The target is an RBBP9/YdeN family alpha/beta hydrolase from Oxalobacteraceae.

Target sequence: MNQSFNPFRIVILPGLGNSGSRHWQTHWQTHWGQAHPSWRRVEHQEWITPKAEDWIANLQQALDESTMPTILVAHSLACVLTARWALQHSGPVAGAFLVAPSDVDAPGFPEGTSGFKPMPMNRLPFPSMLVASTNDFYASEERSRAFAEAWGSELVVLGARDHIGEAANLGMWPEGMALLERFAAGLTK

Starting minibinder sequence: MKLDIDSKEYPEAFQALFPFLRAVKEEAKRLVERGDLSAENQEIAEASDEAILDIVAPFLHKLAQQ

Predicted complex (target, then binder):
């Protein structure tokens, strides 16, 4: 098992509400991030009523810390952050692992965010994998397929995994780690 | 009866409900600290804001459809 993902730096991007102690992103950070200084988790000052410009600035700051080729590991609204950041910004991003993108244009998406609408539907300038759930409240499978087509992502649909967040209770999420490992291996070839 | 999901009331209701649910979480933490280790109290005490949003958003959406 390749815990370090050499030569890649890993930048973890939590979504709306941050990722708590039971979230797979936090499990991965705790298990591997403490032993491997190439892992970085982005912090924001506001998690519930975020402004996209603030989140973009924080992502850019994390990318500016290193020239290492970087894999973004994003959940939910952070997938939208990645796509919006890529519209006008650049950095050493070798690829993006995009888990359960939130459809910010859906009628049920929580209010209070600003600058994330409309969904960015532009091709990403780096390889990406989009991991989707068939019963995600925040994005229908059909919408996730549309995002993957627009972004140029490899789409992986996992069946019913809810929003693939803390409430899904995935622990270390061995299924997701295997997907990340396969994605990262494809980047070195 | 339907709630008007397009009004300012939906954002204000969301903003009010979220701090209330955080307060419920803080009370569950106190119960766990006192030794009330029920599975429900432990799960609530450890819930992140992301997990709270997973509860709140579908609930408000269903109310807005009534």
């Amino acid at each position: 098992m390749n815990q370090s993902f050499n030569p890649f730096r890993i930048v973890i991007l939590p979504g709306l509400g941050n990722s708590g102690s039971r979230h797979w992103q936090t499990h991965w950070q705790t298990h591997w991030g403490q032993a491997h200084p190439s892992w970085r988790r982005v912090e924001h000052q506001e998690w519930i009523t975020p402004k996209a410009e603030d989140w973009i600035a924080n992502l850019q700051q994390a990318l500016d810390e290193s020239t290492m080729p970087t894999i973004l590991v994003a959940h939910s609204l952070a997938c939208v952050l990645t796509a919006r950041w890529a519209l006008q910004h650049s950095g050493p991003v070798a690829g993006a692992f995009l888990v359960a993108p939130s459809d910010v244009d859906a009628p049920g998406f929580p209010e209070g965010t600003s600058g994330f609408k409309p969904m960015p539907m532009n091709r990403l300038p780096f390889p990406s994998m989009l991991v989707a759930s068939t019963n995600d409240f925040y994005a229908s499978e059909e919408r996730s397929r549309a995002f993957a087509e627009a972004w140029g992502s490899e789409l992986v649909v996992l069946g019913a995994r809810d929003h693939i967040g803390e409430a899904a209770n995935l622990g270390m999420w061995p299924e997701g780690m295997a997907l990340l490992e396969r994605f990262a291996a494809g980047l070195t070839k | 009866m339907k709630l008007d999901i397009d009004s300012k009331e939906y954002p204000e209701a969301f903003q009010a409900l979220f701090p209330f649910l955080r307060a419920v979480k803080e009370e569950a933490k106190r119960l766990v600290e006192r030794g009330d280790l029920s599975a429900e109290n432990q799960e609530i005490a450890e819930a992140s804001d992301e997990a709270i949003l997973d509860i709140v958003a579908p609930f408000l959406h269903k109310l807005a459809q009534q």

All structures and effects described here are model-based predictions, and none has been checked by experiment.

## Design 1: E50R

The starting sequence served as the first baseline, the best design so far against which a new one was compared. E50R reversed a charge in the binder's third helix. The baseline had no reliable placement on the target, so E50 had no assignable partners.

Predicted affinity was lower. The variant could not be placed reliably either, leaving no contacts to explain the drop.

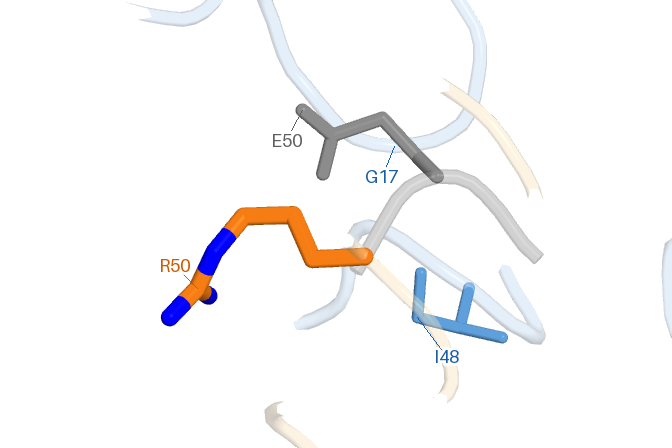
E50R near target G17 and I48, with the old binder laid onto the new pose; old side chains are gray, new ones orange and target residues blue. These views use one predicted model apiece and draw its polar contacts as dashes; the text goes by what most predictions agree on, which may be fewer bonds.

## Design 2: D49N, P58A

Two changes in helix 3 removed a negative charge at 49 and a proline at 58. Neither original residue had known contacts.

The modelled interaction got weaker. The binding mode remained unresolved, and although alanine usually suits a helix better than proline, any such benefit did not show in this pair.

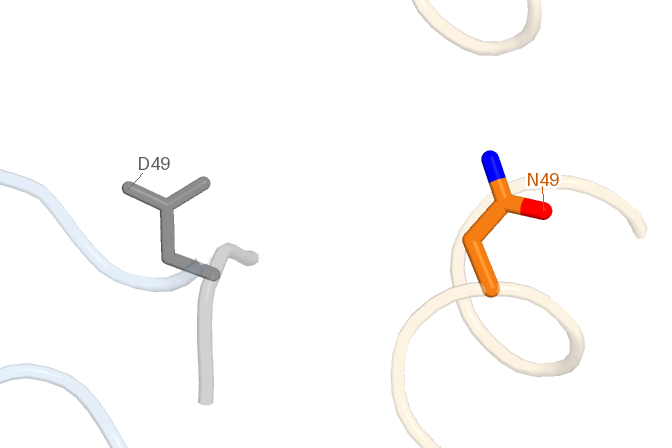
D49N, with the old binder laid onto the new pose and no target residue close enough to be drawn.

## Design 3: A57M, P58G

In helix 3, A57 became a long, flexible methionine and P58 became glycine. Again, the old residues had no defined partners.

This design was expected to be a much stronger binder, and it became the baseline. It had a credible pose, with M57 nestled against target P110, F137 and Y138, and G58 just brushing F137. Methionine plausibly filled a hydrophobic patch too distant for alanine, while removing proline may have relaxed the helix. The two contributions could not be separated.

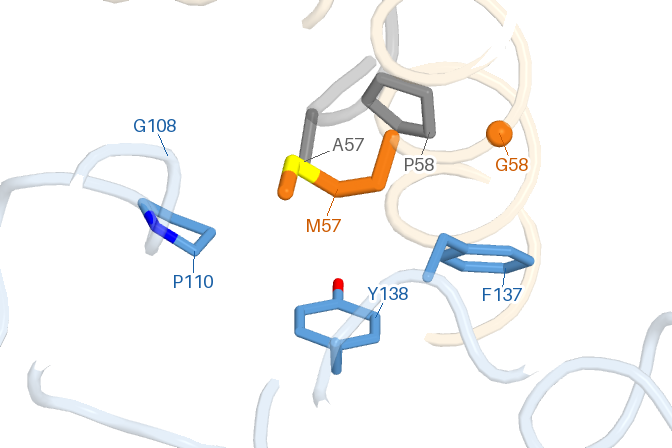
A57M and P58G with target G108, P110, F137 and Y138.

## Design 4: Y10N, D54N

Binder Y10, in helix 1, rested on target G108, and D54, in helix 3, lay against target F137 and H163. Both became asparagine.

Predicted affinity fell sharply. N10 had no lasting contact with the target, while N54 kept F137 but traded H163 for A167. Glycine leaves its backbone exposed for a flat ring to cover, so losing the ring at 10 may have been costly. Losing the charge at 54 could also have mattered.

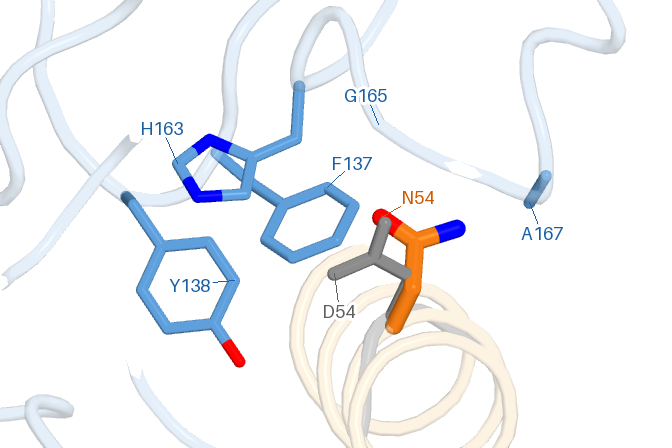
D54N with target F137, Y138, H163, G165 and A167.

## Design 5: F14Y, D54N

D54N was next paired with F14Y in helix 1. In the baseline, F14 sat against target P110, and D54 against F137 and H163.

The modelled interaction was much weaker, and the binder lost its defined pose. The added hydroxyl may have fitted poorly in the nonpolar contact with P110. D54N was common to this drop and the previous one, which made it a suspect, but it was never tested alone.

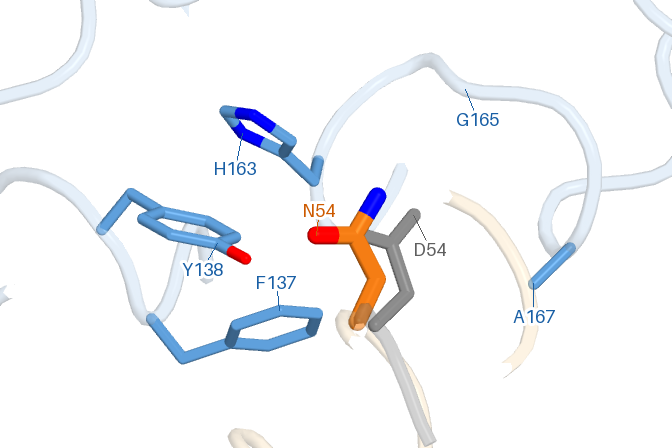
D54N with target F137, Y138, H163, G165 and A167, the variant laid onto the earlier design's pose.

## Design 6: L53W

Binder L53, in helix 3, made a hydrophobic contact with target L16. It was enlarged to tryptophan.

A far weaker binder was predicted. No dependable pose remained, suggesting that the rigid indole was too bulky for the space beside L16.

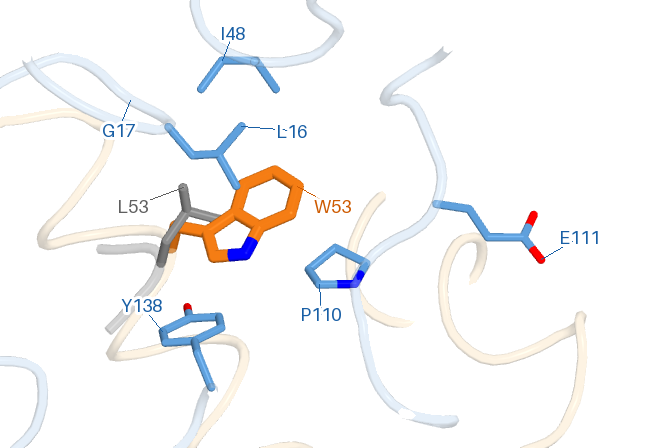
L53W with target L16, G17, I48, P110, E111 and Y138.

## Design 7: Y10F

This change removed only the hydroxyl from binder Y10, whose side chain lay on target G108.

Predicted affinity rose, and F10 was carried forward. The ring stayed on G108, and neighbouring binder P11 gained a contact with target E111. The hydroxyl was evidently dispensable, and its removal may have let helix 1 settle more closely against this target loop.

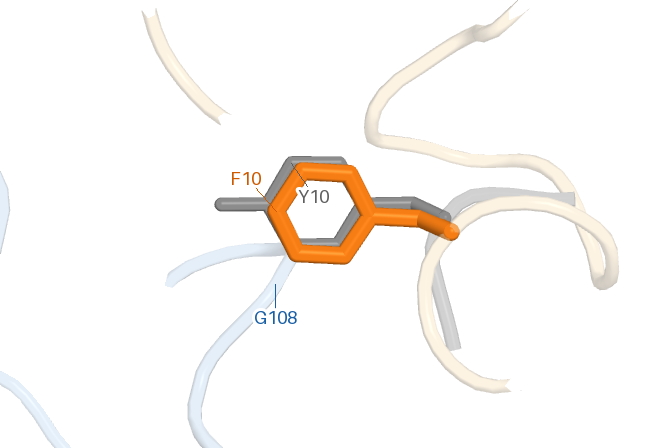
Y10F with target G108.

## Design 8: E46S, G58A

Binder E46, in helix 2, formed a salt bridge with target R22, while G58 only grazed F137. They became serine and alanine, respectively.

The modelled interaction was essentially unchanged, and the baseline was kept. S46 had only faint contact with target R22 and E166, whereas A58 sat more fully against F137. Either the exposed salt bridge was worth little, or the extra methyl group at 58 made up for its loss.

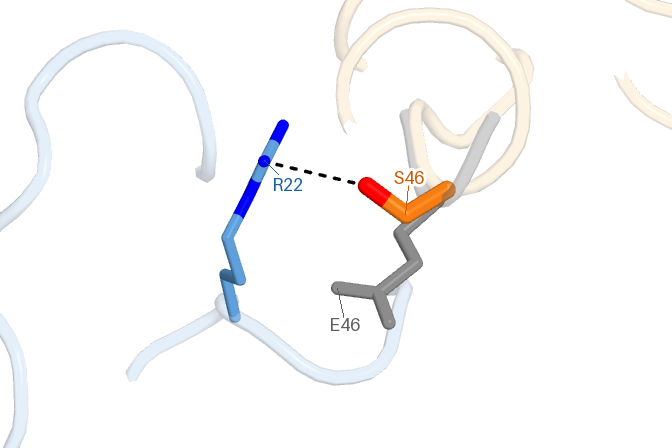
E46S with target R22.

## Design 9: E46M, D49S

E46, the partner of target R22, became methionine. D49, which lay against target G17 and I48 at the start of helix 3, became serine.

Predicted affinity was much lower, and the binder could no longer be positioned with confidence. Design 8 had tolerated losing the salt bridge, so that loss alone seemed an unlikely cause. Methionine may have suited the charged surroundings poorly, or serine may have been too small to replace D49.

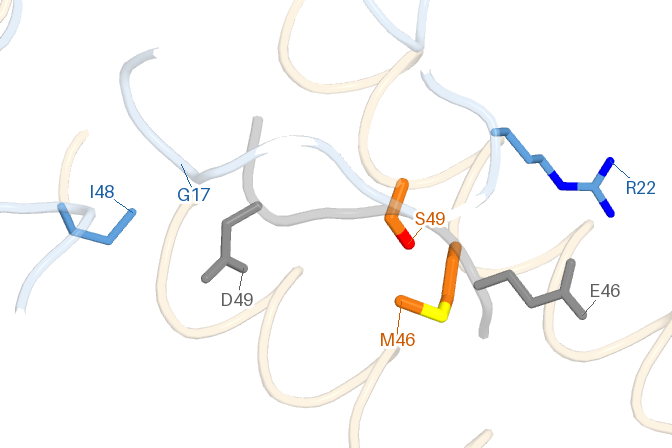
E46M and D49S with target G17, R22 and I48, the variant laid onto the earlier design's pose.

## Design 10: E50R

E50R was repeated on the current baseline. Here E50 lay against target G17, shared a backbone-to-backbone hydrogen bond with it, and hydrogen-bonded to the backbone of target E166, despite that residue's nearby negative charge.

The modelled interaction got much weaker, with no trustworthy pose left. The like charges might have suggested a benefit from arginine, but it cannot accept hydrogen bonds as a carboxylate does, and it needs more room. Glutamate's fit probably outweighed any repulsion, consistent with design 1.

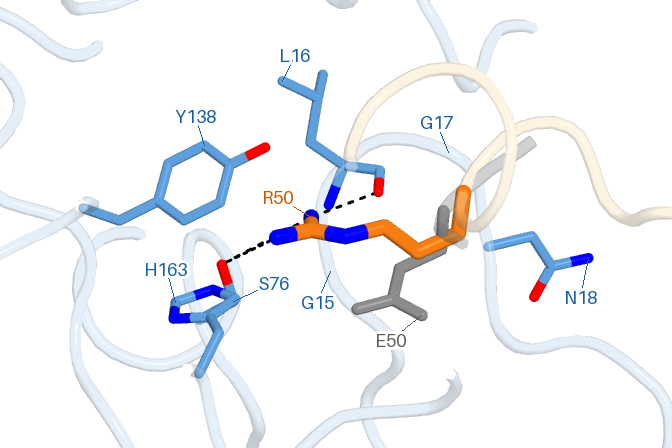
E50R with target G15, L16, G17, N18, S76, Y138 and H163.

## Design 11: L53V

Binder L53, the partner of target L16, was shortened to valine.

This design was expected to be a weaker binder. V53 only skimmed target L16, I48, P110 and Y138. Elsewhere, binder E50 gained contact with L16, and D54 met Y138 and hydrogen-bonded to it, but these gains did not compensate. Together with the tryptophan result, this suggested a site sized for leucine, which valine underfilled.

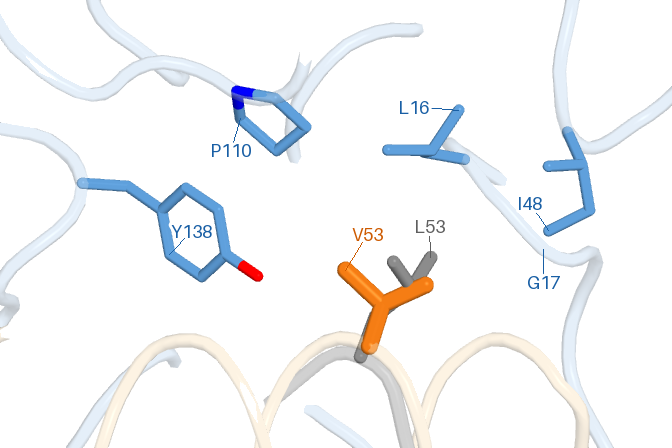
L53V with target L16, G17, I48, P110 and Y138.

## Design 12: P19A, A47M

Binder P19, in helix 1, had no persistent target contact, and A47, in the loop before helix 3, lightly touched target E166. They became alanine and methionine, respectively.

The modelled interaction got stronger, and both changes entered the baseline. A19 still made no steady contact and M47 still only brushed E166, so local contacts did not explain the gain. However, binder E50 now reached target H75, and K62 reached F137. A more regular helix 1 or a reshaped loop may have adjusted the fit.

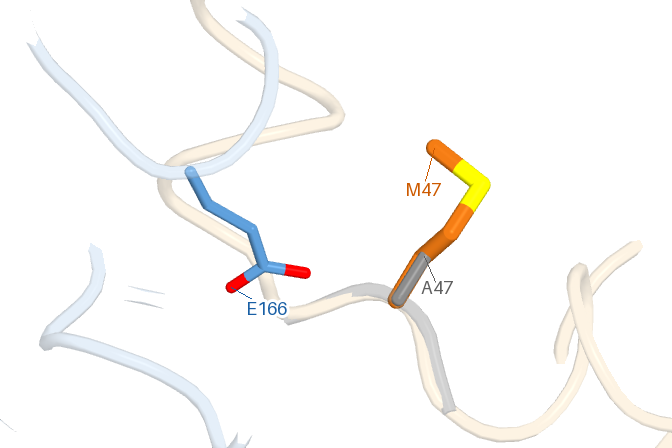
A47M with target E166.

## Design 13: F20Q, E43D

Binder F20, in helix 1, had no steady target partner and became glutamine. E43, in helix 2, had marginal contact with target R22 and was shortened to aspartate.

Predicted affinity stayed about level. Q20 also stayed clear of the target, while D43 formed a salt bridge with R22. That bridge either added little or was offset by the change at 20.

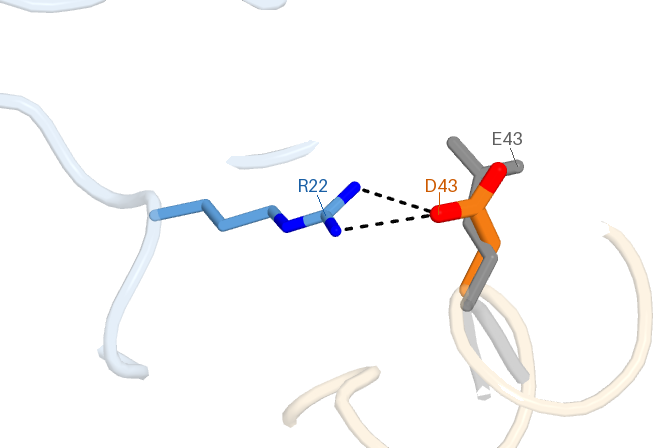
E43D with target R22.

## Design 14: E43D

E43D was then made alone, replacing the glutamate that just reached target R22.

Again the modelled interaction hardly moved, and E43 was retained. D43 formed the same salt bridge, so F20Q had probably not been masking a gain. Exposed charge pairs often yield little because water already solvates both partners well.

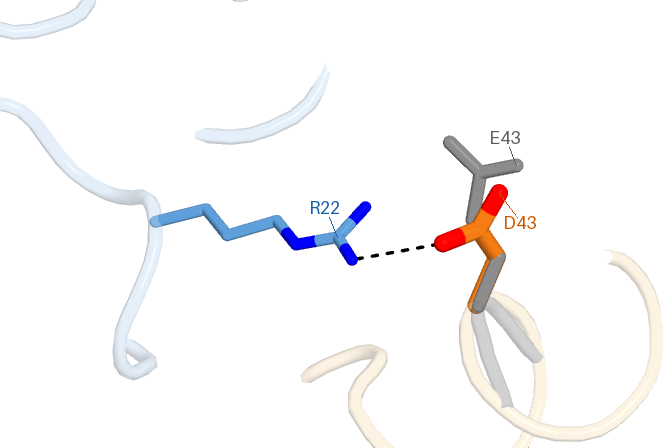
E43D with target R22.

## Design 15: P11N, E43D

Binder P11, which lay against target E111, became asparagine. E43, at the edge of R22's reach, again became aspartate.

Neither a stronger nor a weaker binder was predicted. N11 kept the E111 contact and D43 paired with R22. Near the binder's N-terminus, D6 gained target P107 while I5 lost G108. This edge of the interface seemed able to rearrange at little cost.

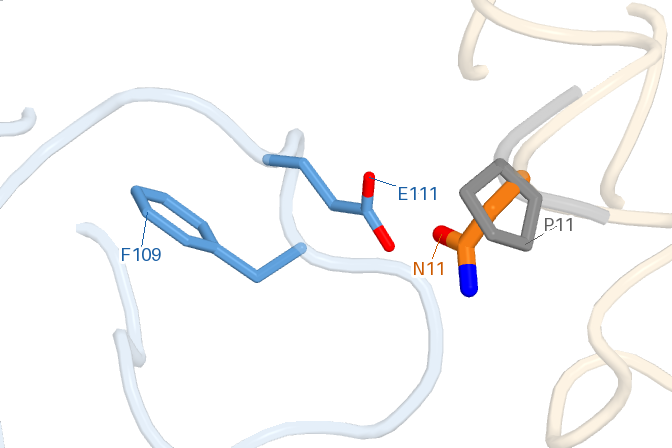
P11N with target F109 and E111.

## Design 16: F10H, D49N

Binder F10, which covered target G108, became histidine. D49, against target G17 and I48, became asparagine.

Predicted affinity dropped steeply. N49 preserved its contacts, but H10 had no stable partner, I5 lost target P107 and G108, and P11 lost E111. Binder D54 gained contacts with F137 and H163. The pattern suggested that a smaller, more polar ring released the N-terminal region, echoing design 4. Still, D49N had also featured in the predicted weakening of design 2 and may have contributed.

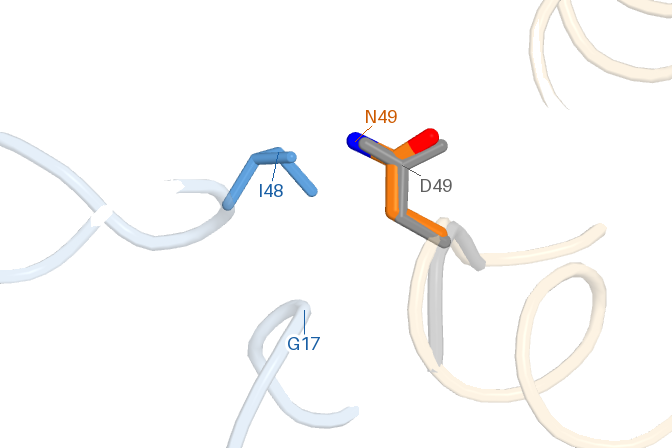
D49N with target G17 and I48.

## Design 17: A39P, E43D

In helix 2, A39, which had no regular target contact, became proline. E43, in slight contact with target R22, became aspartate.

There was no appreciable change in predicted affinity, and the baseline stood. P39 remained off the interface and D43 again bridged to R22. Proline was probably tolerated because it sat near the start of the helix, where it disrupts little backbone hydrogen bonding.

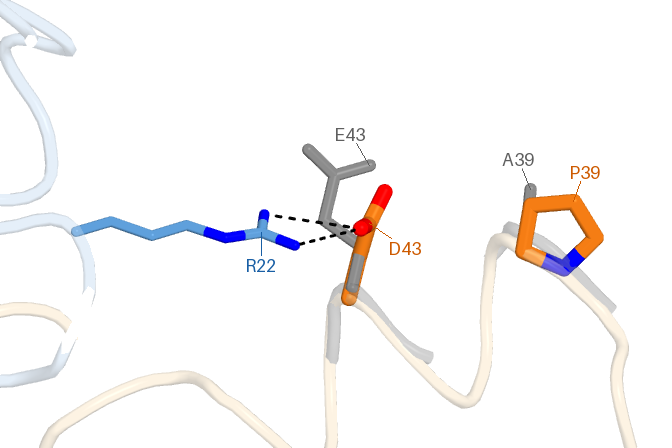
E43D and A39P with target R22.

## The best design and what the target favors

Design 12 was the best overall, carrying Y10F, P19A, A47M, A57M and P58G. It had a confidently modelled interface and far higher predicted affinity than the start.

Final sequence: MKLDIDSKEFPEAFQALFAFLRAVKEEAKRLVERGDLSAENQEIAEMSDEAILDIVMGFLHKLAQQ

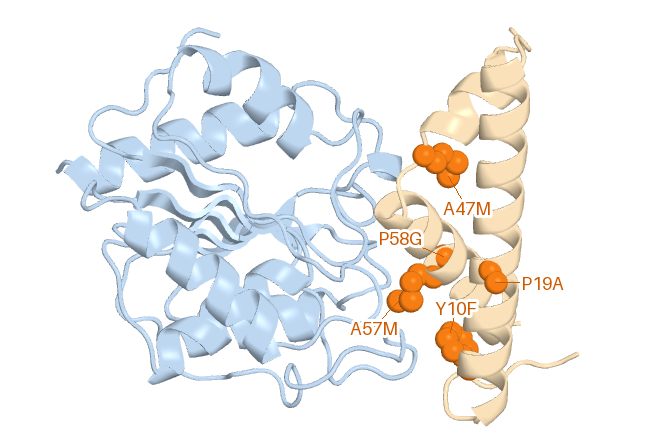
The final complex, with the target pale blue, the binder pale orange and side chains that differ from the start as orange spheres.

The predictions favored hydrophobic side chains of well-matched size on helix 3: methionine at 57 against target P110, F137 and Y138, and leucine at 53 against L16. Glycine or alanine served at 58, and binder H61 and K62 added contacts with F137. At the other end of that helix, they favored glutamate at 50, hydrogen-bonded to the target backbone at G17 and E166, with binder S48 and A51 also engaging E166. Keeping aspartate at 49 and 54 looked prudent, although both were only changed in pairs.

On helix 1, the predictions favored nonpolar rings, especially F10 over target G108, alongside F14 on P110 and the untested F18 on target I48. Binder I5 and P11 extended this surface, though 11 also accepted asparagine. A19 and M47 helped as a pair, for unclear reasons.

The changes to avoid were arginine at 50, tryptophan or valine at 53, and probably small polar residues at 10 or tyrosine at 14. An extra salt bridge to target R22 brought no predicted benefit.